# Side Chain by Side Chain: A Minibinder for an RCK Domain Protein

The target is an RCK N-terminal domain-containing protein from Myxococcota.

Target sequence: MVVVGSPRQQWPLPVVPDAAEIGDATLDATRGLVIALPARGYATLVRRAQRHEPPLQVLVLSDQPRTTRAELARLGLFPEVLRIPTPWSEVLRRFGLDEPR

Starting binder: HHERRRMRRIMRQVLQNAKVLIRYMEEALEENPISPEEREAAARVARKYLKIIRRLQAKSDFFSDEQQREIRRIQQRLIRMIRLIKRRWRSQ

Modelled complex:
């Protein structure tokens, strides 16, 4: 899993601050993306994930989930959007990773 | 062995993406009008997910009966959503 954006809650993973740093190899390897807004360039990353083969699961965390969903929908993007903070256990559950290895 | 696990993982990912799209569009169609452009984009994405689901099913017996029932439910909801978008889009 990969976490991109702002460290507005504690994450058990390193946070990548810039969405542009996420390369294609990272997308091919990841089980899912968490994008914690604000995150520079995040809509392009959401588009890349939606277009990926197979489509990647994305969780966007926002202070204003309804506004963010509407903005992304205007760009043709339909990721799951939740209110920040979202507990790490809930993130894992949504990605089907709630049983650690 | 690994092929089954990978196909099940891909199917789960696509089904989750489909559920999110369905929930968003069902709420939007009932509560707030959305633009024809947004409707067309949603329909295009729904058709993509449906195509992937069908291709994974054609590789056959990787899915239990319970999983196949869930897949069919999601397929029916995607199909219904696409039809609703087309009807409302044409009338507006």
């Amino acid at each position: 899993m990969v976490v991109v954006g702002s460290p507005r809650q504690q994450w058990p993973l390193p946070v990548v601050p810039d969405a542009a740093e996420i390369g294609d190899a990272t997308l091919d390897a990841t089980r899912g993306l968490v994008i914690a807004l604000p995150a520079r360039g995040y809509a392009t990353l959401v588009r890349r994930a939606q277009r990926h083969e197979p489509p990647l699961q994305v969780l966007v965390l926002s202070d204003q989930p309804r506004t963010t969903r509407a903005e992304l929908a205007r760009l043709g993007l339909f990721p799951e959007v939740l209110r920040i903070p979202t507990p790490w256990s809930e993130v894992l559950r949504r990605f089907g990773l709630d049983e650690p290895r | 062995h690994h092929e089954r696990r990978r196909m099940r993982r891909i199917m789960r990912q696509v089904l989750q993406n489909a559920k999110v799209l369905i929930r968003y569009m069902e709420e939007a169609l009932e509560e707030n009008p959305i633009s024809p452009e947004e409707r067309e984009a949603a329909a295009r994405v729904a058709r993509k997910y449906l195509k992937i689901i069908r291709r994974l099913q054609a590789k056959s017996d990787f899915f239990s009966d319970e999983q196949q029932r869930e897949i069919r439910r999601i397929q029916q909801r995607l199909i219904r959503m696409i039809r609703l978008i087309k009807r409302r889009w044409r009338s507006q």

Every structure and binding outcome here is predicted by computer modelling, not measured.

## Trial 1

Problem: The binder's E38 rests against target A73 and R74, hydrogen bonding to the R74 backbone, while its K48 bonds to the target backbone at Q50 and R51. What do E38T and K48Q do?

Solution: The ranking holds about level, and the starting design remains the baseline. T38 bonds to the backbone of target A73 and touches F78, while Q48 only grazes the target. A gain may offset a loss.

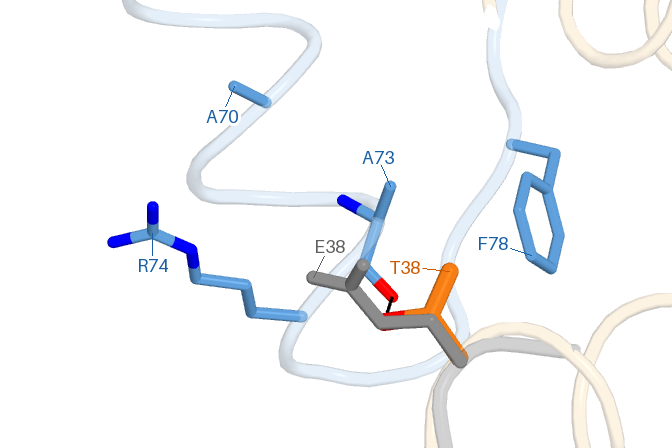
E38T, with the old side chain gray, the new one orange, and target A73, R74 and F78 blue. Each close-up shows one of several predicted models, with close polar atoms joined by dashes; only those that persist from model to model count as bonds in the text.

## Trial 2

Problem: K48R keeps the positive charge that reaches the backbone of target Q50 and R51. Does arginine behave like lysine here?

Solution: It ranks higher and becomes the baseline. R48 keeps those hydrogen bonds, adds one to the backbone of target H52 and lies against R51. Its broad guanidinium group probably reaches more backbone oxygens than lysine's amine can.

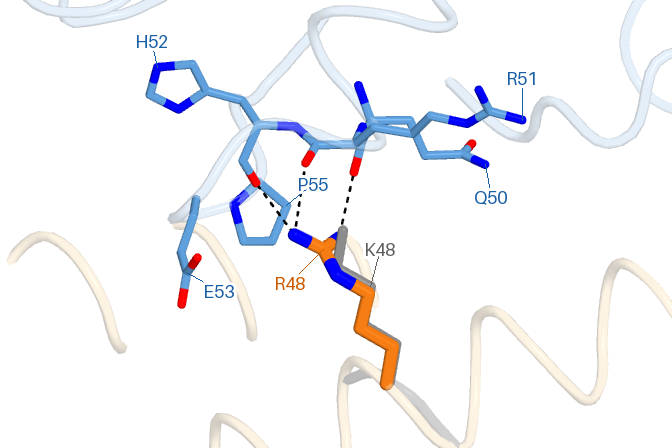
K48R beside target Q50, R51 and H52.

## Trial 3

Problem: On the binder's first helix, R23 only brushes target E80. What follows from R23S?

Solution: Computed binding is essentially unchanged, and the baseline stays. Serine makes no lasting contact, which suggests the arginine contributes little in this design.

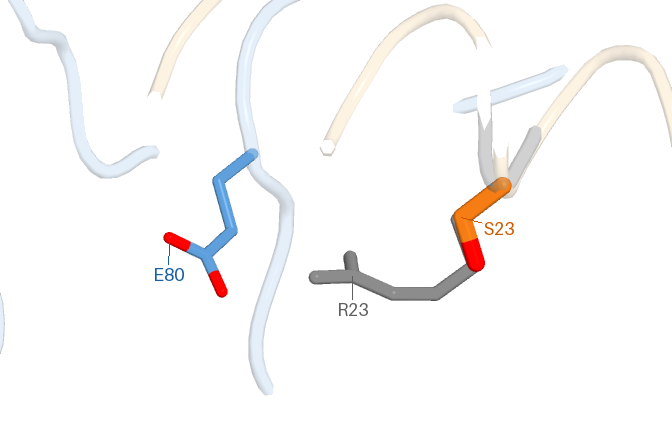
R23S near target E80.

## Trial 4

Problem: I10W, Q16N, N17W and V20Y alter first-helix residues that meet target P54, Q57, the L56 backbone and E80, respectively. How does this more aromatic face fare?

Solution: It ranks far lower. W17 spreads across target residues including P55 and F78, and Y20 hydrogen bonds to target E80, but the binder's R9, E38 and Y49 lose contacts. The bulky rings may shift how the helices sit.

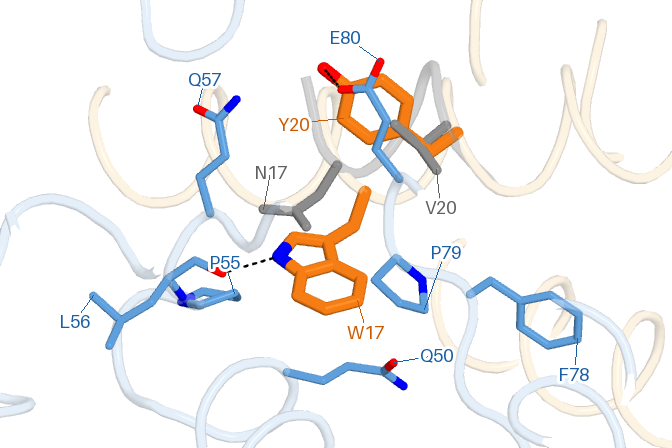
N17W and V20Y among target P55, L56, F78 and E80.

## Trial 5

Problem: The binder's Q13 skims the target loop around P55, E38 meets target A73 and R74, V45 touches target F78, and R48 bonds to the target's Q50–H52 backbone. What comes of Q13F, E38D, V45T and R48M?

Solution: The variant falls far behind in the prediction and cannot be placed reliably on the target. Methionine cannot supply arginine's hydrogen bonds, a plausible cause, though any of the changes could contribute.

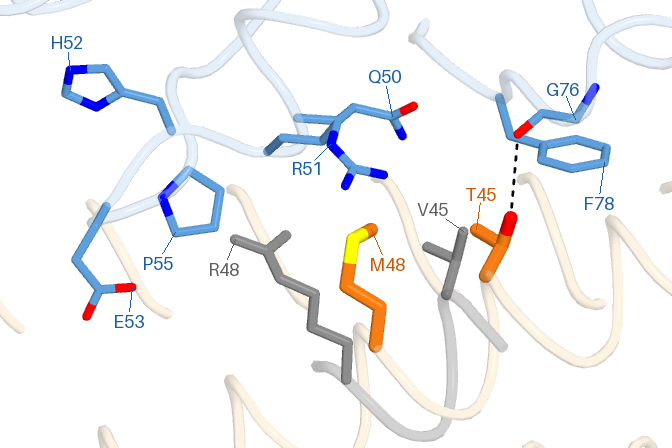
R48M and V45T with target Q50, R51, H52 and F78.

## Trial 6

Problem: V45, on the binder's second helix, leans on target F78. What happens when V45A trims it?

Solution: Computed binding goes down sharply. Alanine still reaches that ring, but the binder's E38 and R48 each lose some contact. This position may need enough bulk to seat the helix.

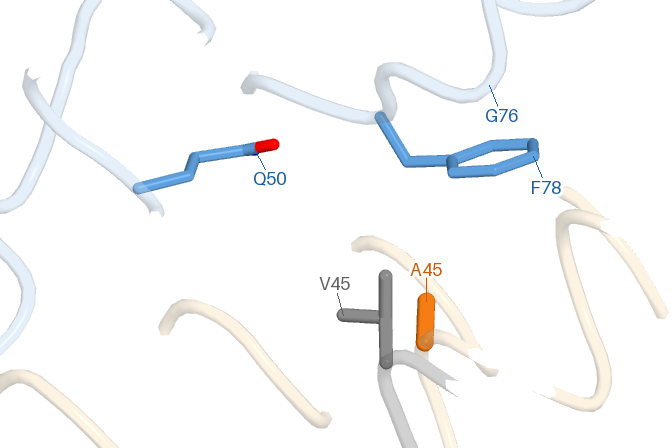
V45A near target Q50, G76 and F78.

## Trial 7

Problem: The binder's Y24 lies across target R69, A73 and F78. How does Y24T, which keeps a hydroxyl but no ring, compare?

Solution: It ranks much worse. Threonine only skims target F78, P79 and E80, and other contacts rearrange. Tyrosine's reach and flat surface probably cover this patch in a way a short side chain cannot.

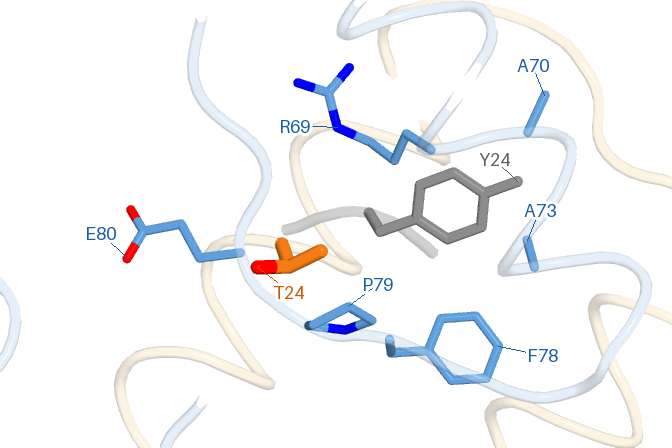
Y24T facing target R69, A73 and F78.

## Trial 8

Problem: In the binder, V14 touches target P55, Y24 and A42 share target F78, and R48 holds the target's Q50–H52 backbone. Where do V14I, Y24V, A42Y and R48M lead?

Solution: The design ranks far lower, with no dependable bound arrangement. Removing both the ring at 24 and the arginine at 48 is a likely explanation, but the individual effects cannot be separated.

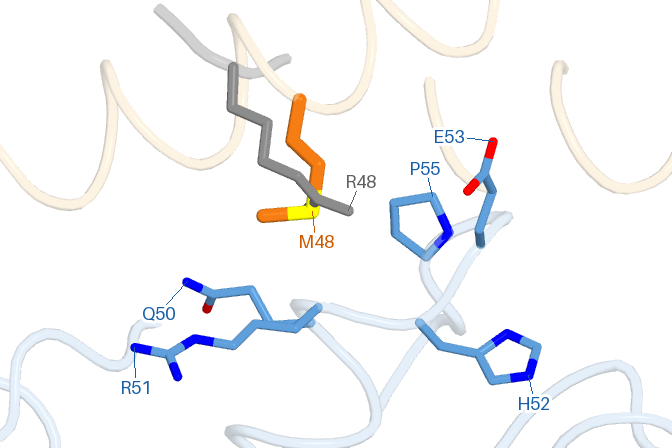
R48M beside target Q50, R51 and H52.

## Trial 9

Problem: The binder's V20 contacts target E80, E38 meets target A73 and R74, and R55 forms a salt bridge with target E53; binder E26 has no regular partner. What about V20T, E26Q, E38T and R55Q?

Solution: This is expected to be a much weaker binder. T20 and T38 still touch the target, but the salt bridge disappears and binder A41 leaves target F78. The lost charge pair or the added polarity at 20 could be responsible.

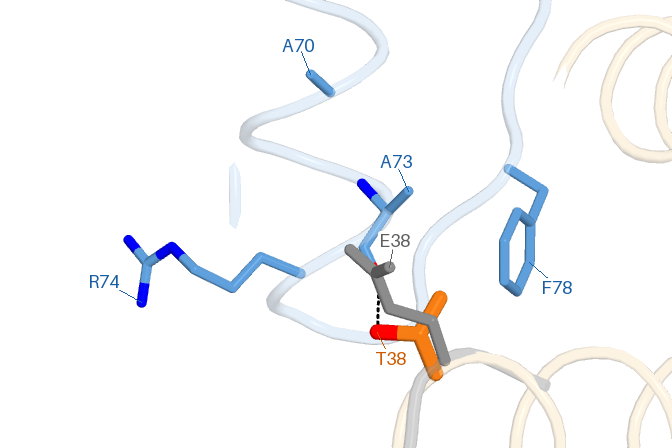
E38T with target A73, R74 and F78.

## Trial 10

Problem: The binder's R12 sits near another positive charge, target R31, and its V45 touches target F78. What is the effect of R12F with V45L?

Solution: The pair comes out ahead in the prediction and joins the baseline. F12 settles against target F95 and G96, while L45 reaches target Q50 as well as F78. Less repulsion and fuller packing may both help.

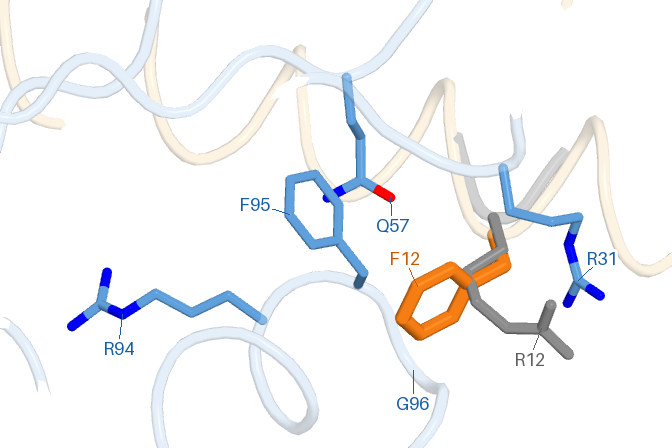
R12F near target R31, F95 and G96.

## Trial 11

Problem: Binder F12 now meets target F95 and G96, E38 lies by target A73 and R74, and R48 adds a salt bridge with target E53 to its backbone bonds. Binder R8 has no steady partner. How do R8E, F12W, E38D and R48L fare?

Solution: They rank far worse, and the model finds no convincing placement. Leucine can replace none of arginine's polar interactions, which may explain part of the drop.

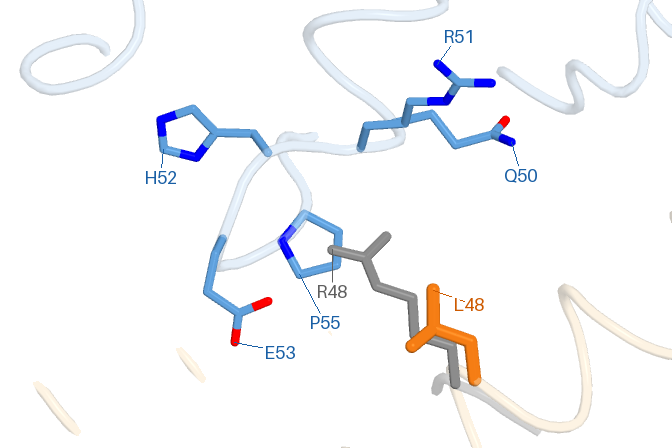
R48L laid onto the earlier design's pose, beside target Q50, R51, H52 and E53.

## Trial 12

Problem: L21Y and R48Y put tyrosines where the binder meets target F78 and the Q50–E53 stretch, respectively. How does the prediction respond?

Solution: Computed binding falls steeply, and the binder's position becomes uncertain. Tyrosine might crowd position 21, and at 48 it lacks arginine's charge and multiple hydrogen bond donors.

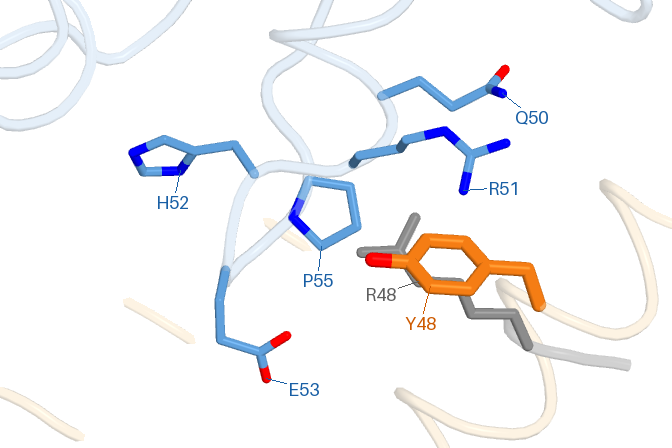
R48Y near target Q50, R51, H52 and E53.

## Trial 13

Problem: Binder Q16 and N17 touch target Q57, with the asparagine also bonding to the target's L56 backbone. Binder A42 meets target F78, and binder R39 makes no stable contact. What do Q16R, N17L, R39M and A42M bring?

Solution: The design ranks better, and all four changes enter the baseline. R16 hydrogen bonds to target Q57 and the F95 backbone, L17 nestles against target P55, L56 and Q57, and M42 stays on target F78. Binder M39 remains unengaged and F12 loses its contacts. Longer polar reach and added nonpolar packing plausibly share the credit.

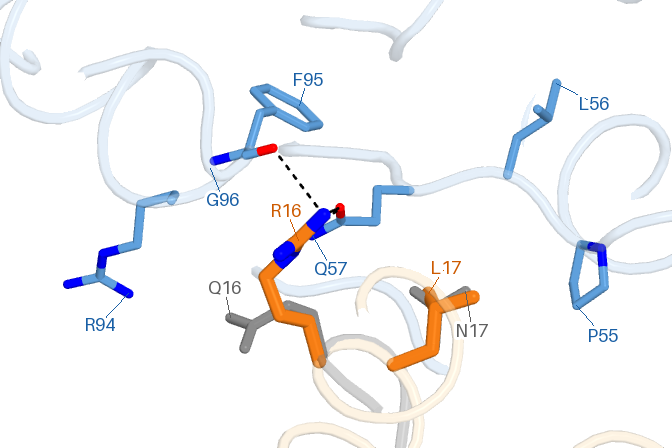
Q16R and N17L with target P55, L56, Q57 and F95.

## Trial 14

Problem: The binder's L21 presses against target F78. Does the conservative change L21M matter?

Solution: It ranks lower. Methionine still touches the ring, but contacts shift along the first helix, with binder Y24 leaving target A73. Leucine's branched shape may fit more snugly than a flexible chain.

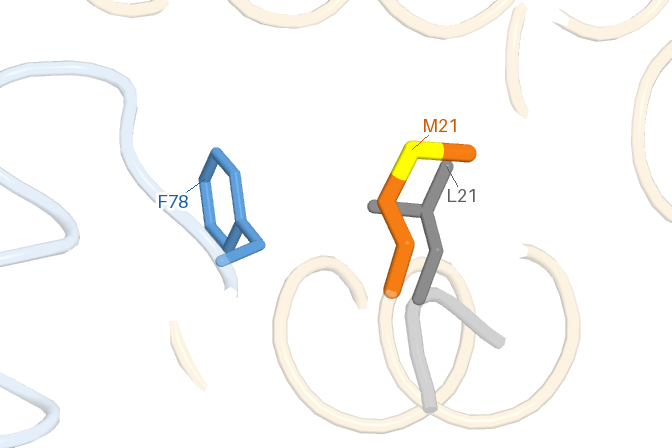
L21M against target F78.

## Trial 15

Problem: R9W, L17P, A41K and Y49W replace binder residues touching target R31, the P55–Q57 loop, F78 and P55, respectively. What results?

Solution: The variant lands far behind in the prediction, without a trustworthy docked structure. Proline may distort the first helix, and lysine would bring a charge to a nonpolar patch.

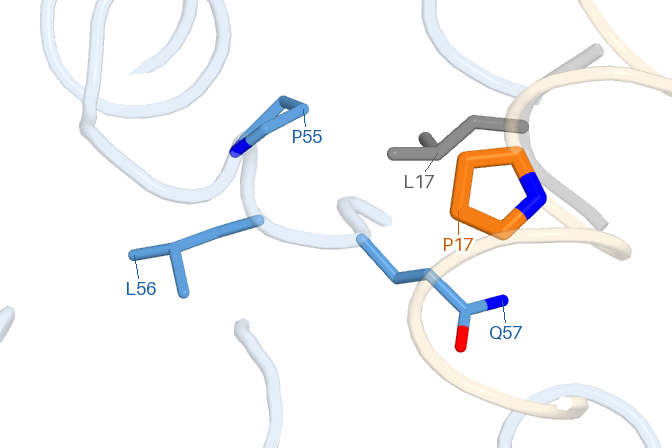
L17P laid onto the earlier design's pose, near target P55, L56 and Q57.

## Trial 16

Problem: Binder R16 bonds to target Q57 and F95, Y24 covers the patch around target F78, and R48 engages target Q50–E53; binder R55 now lacks a steady partner. How do R16L, Y24Q, R48K and R55Y compare?

Solution: They rank much lower. L16 packs without hydrogen bonds, K48 bonds only to the backbone of target Q50, and Q24 bonds to the target backbone but gives up target R69 and A73. These losses probably add up.

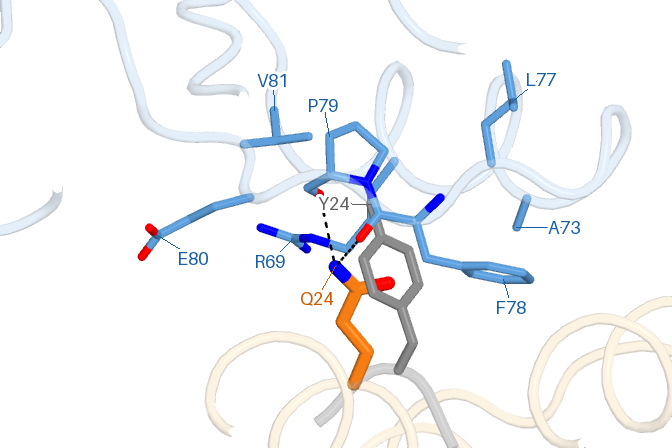
Y24Q among target R69, A73, F78 and P79.

## Trial 17

Problem: Binder L21 sits on target F78, while E38 now only grazes target A73 and F78. What happens with L21Q and E38M?

Solution: A far weaker binder is expected. Both new side chains make only glancing contact. Given that even methionine falls short at 21, a polar amide there is the likelier cause, though it is not tested alone.

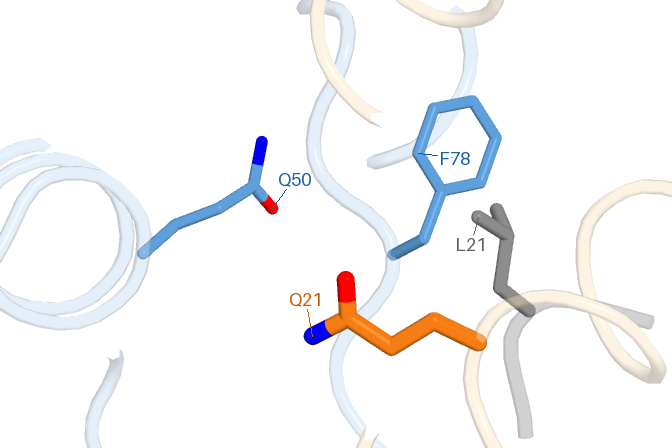
L21Q near target Q50 and F78.

## Trial 18

Problem: The binder's L17 rests along target P55, L56 and Q57, and its E27 brushes target R69. Where do L17P and E27M leave the design?

Solution: It ranks far worse. P17 retains only target Q57, M27 has no lasting contact, and binder I10 and Q13 lose interactions. Proline lacks the backbone NH a helix uses, so local distortion is plausible.

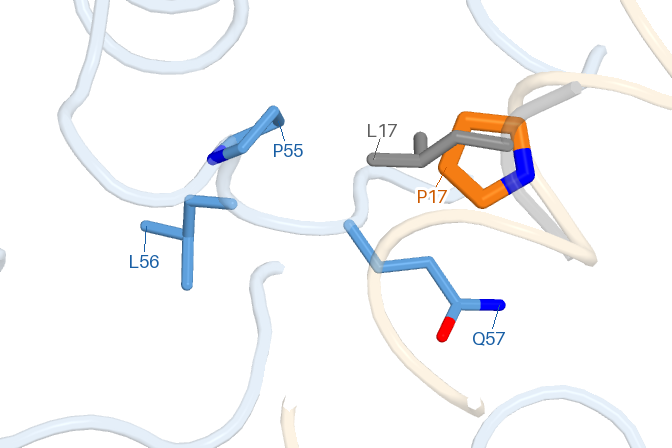
L17P beside target P55, L56 and Q57.

## Trial 19

Problem: Binder I10 and Y49 lie against target P54 and P55, respectively. What do I10A and Y49H do?

Solution: Computed binding goes down. A10 loses touch with the target and H49 barely reaches it, although binder R55 regains its salt bridge with target E53. The proline rings appear to favor larger nonpolar partners.

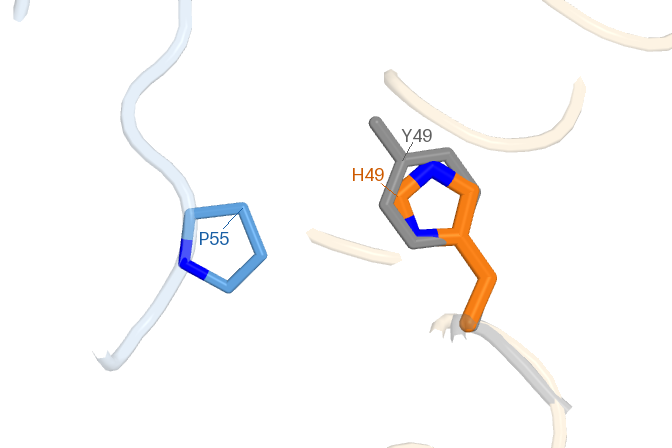
Y49H next to target P55.

## The final design

The best design comes from trial 13 and ranks far higher than the start, with a confidently predicted interface. It carries R12F, Q16R, N17L, R39M, A42M, V45L and K48R.

Final sequence: HHERRRMRRIMFQVLRLAKVLIRYMEEALEENPISPEEMEAMARLARRYLKIIRRLQAKSDFFSDEQQREIRRIQQRLIRMIRLIKRRWRSQ

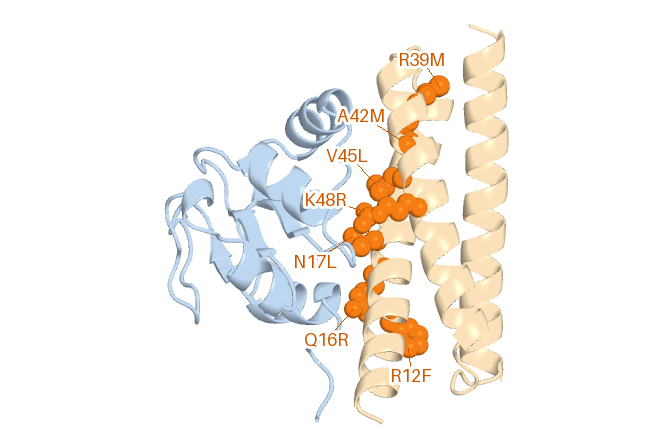
The final complex, with the target pale blue, the binder pale orange and side chains that differ from the start as orange spheres.

## What this target wants

The predictions favor a nonpolar cradle around target F78, built from binder L21, Y24, A41, M42 and L45. Single changes support leucine over methionine at 21, tyrosine over threonine at 24, and more bulk than alanine at 45. Binder I10, L17, Y49 and I52 similarly cover the target's P54–P55 loop.

They also favor arginines that reach the target backbone. Binder R48, facing target Q50–H52, has the clearest support. Binder R16, facing target Q57 and F95, looks useful but is only tested alongside other changes.

The modelled results argue against proline in the first helix, several new bulky rings on its binding face, small or polar replacements in the cradle, and nonpolar or aromatic residues at 48.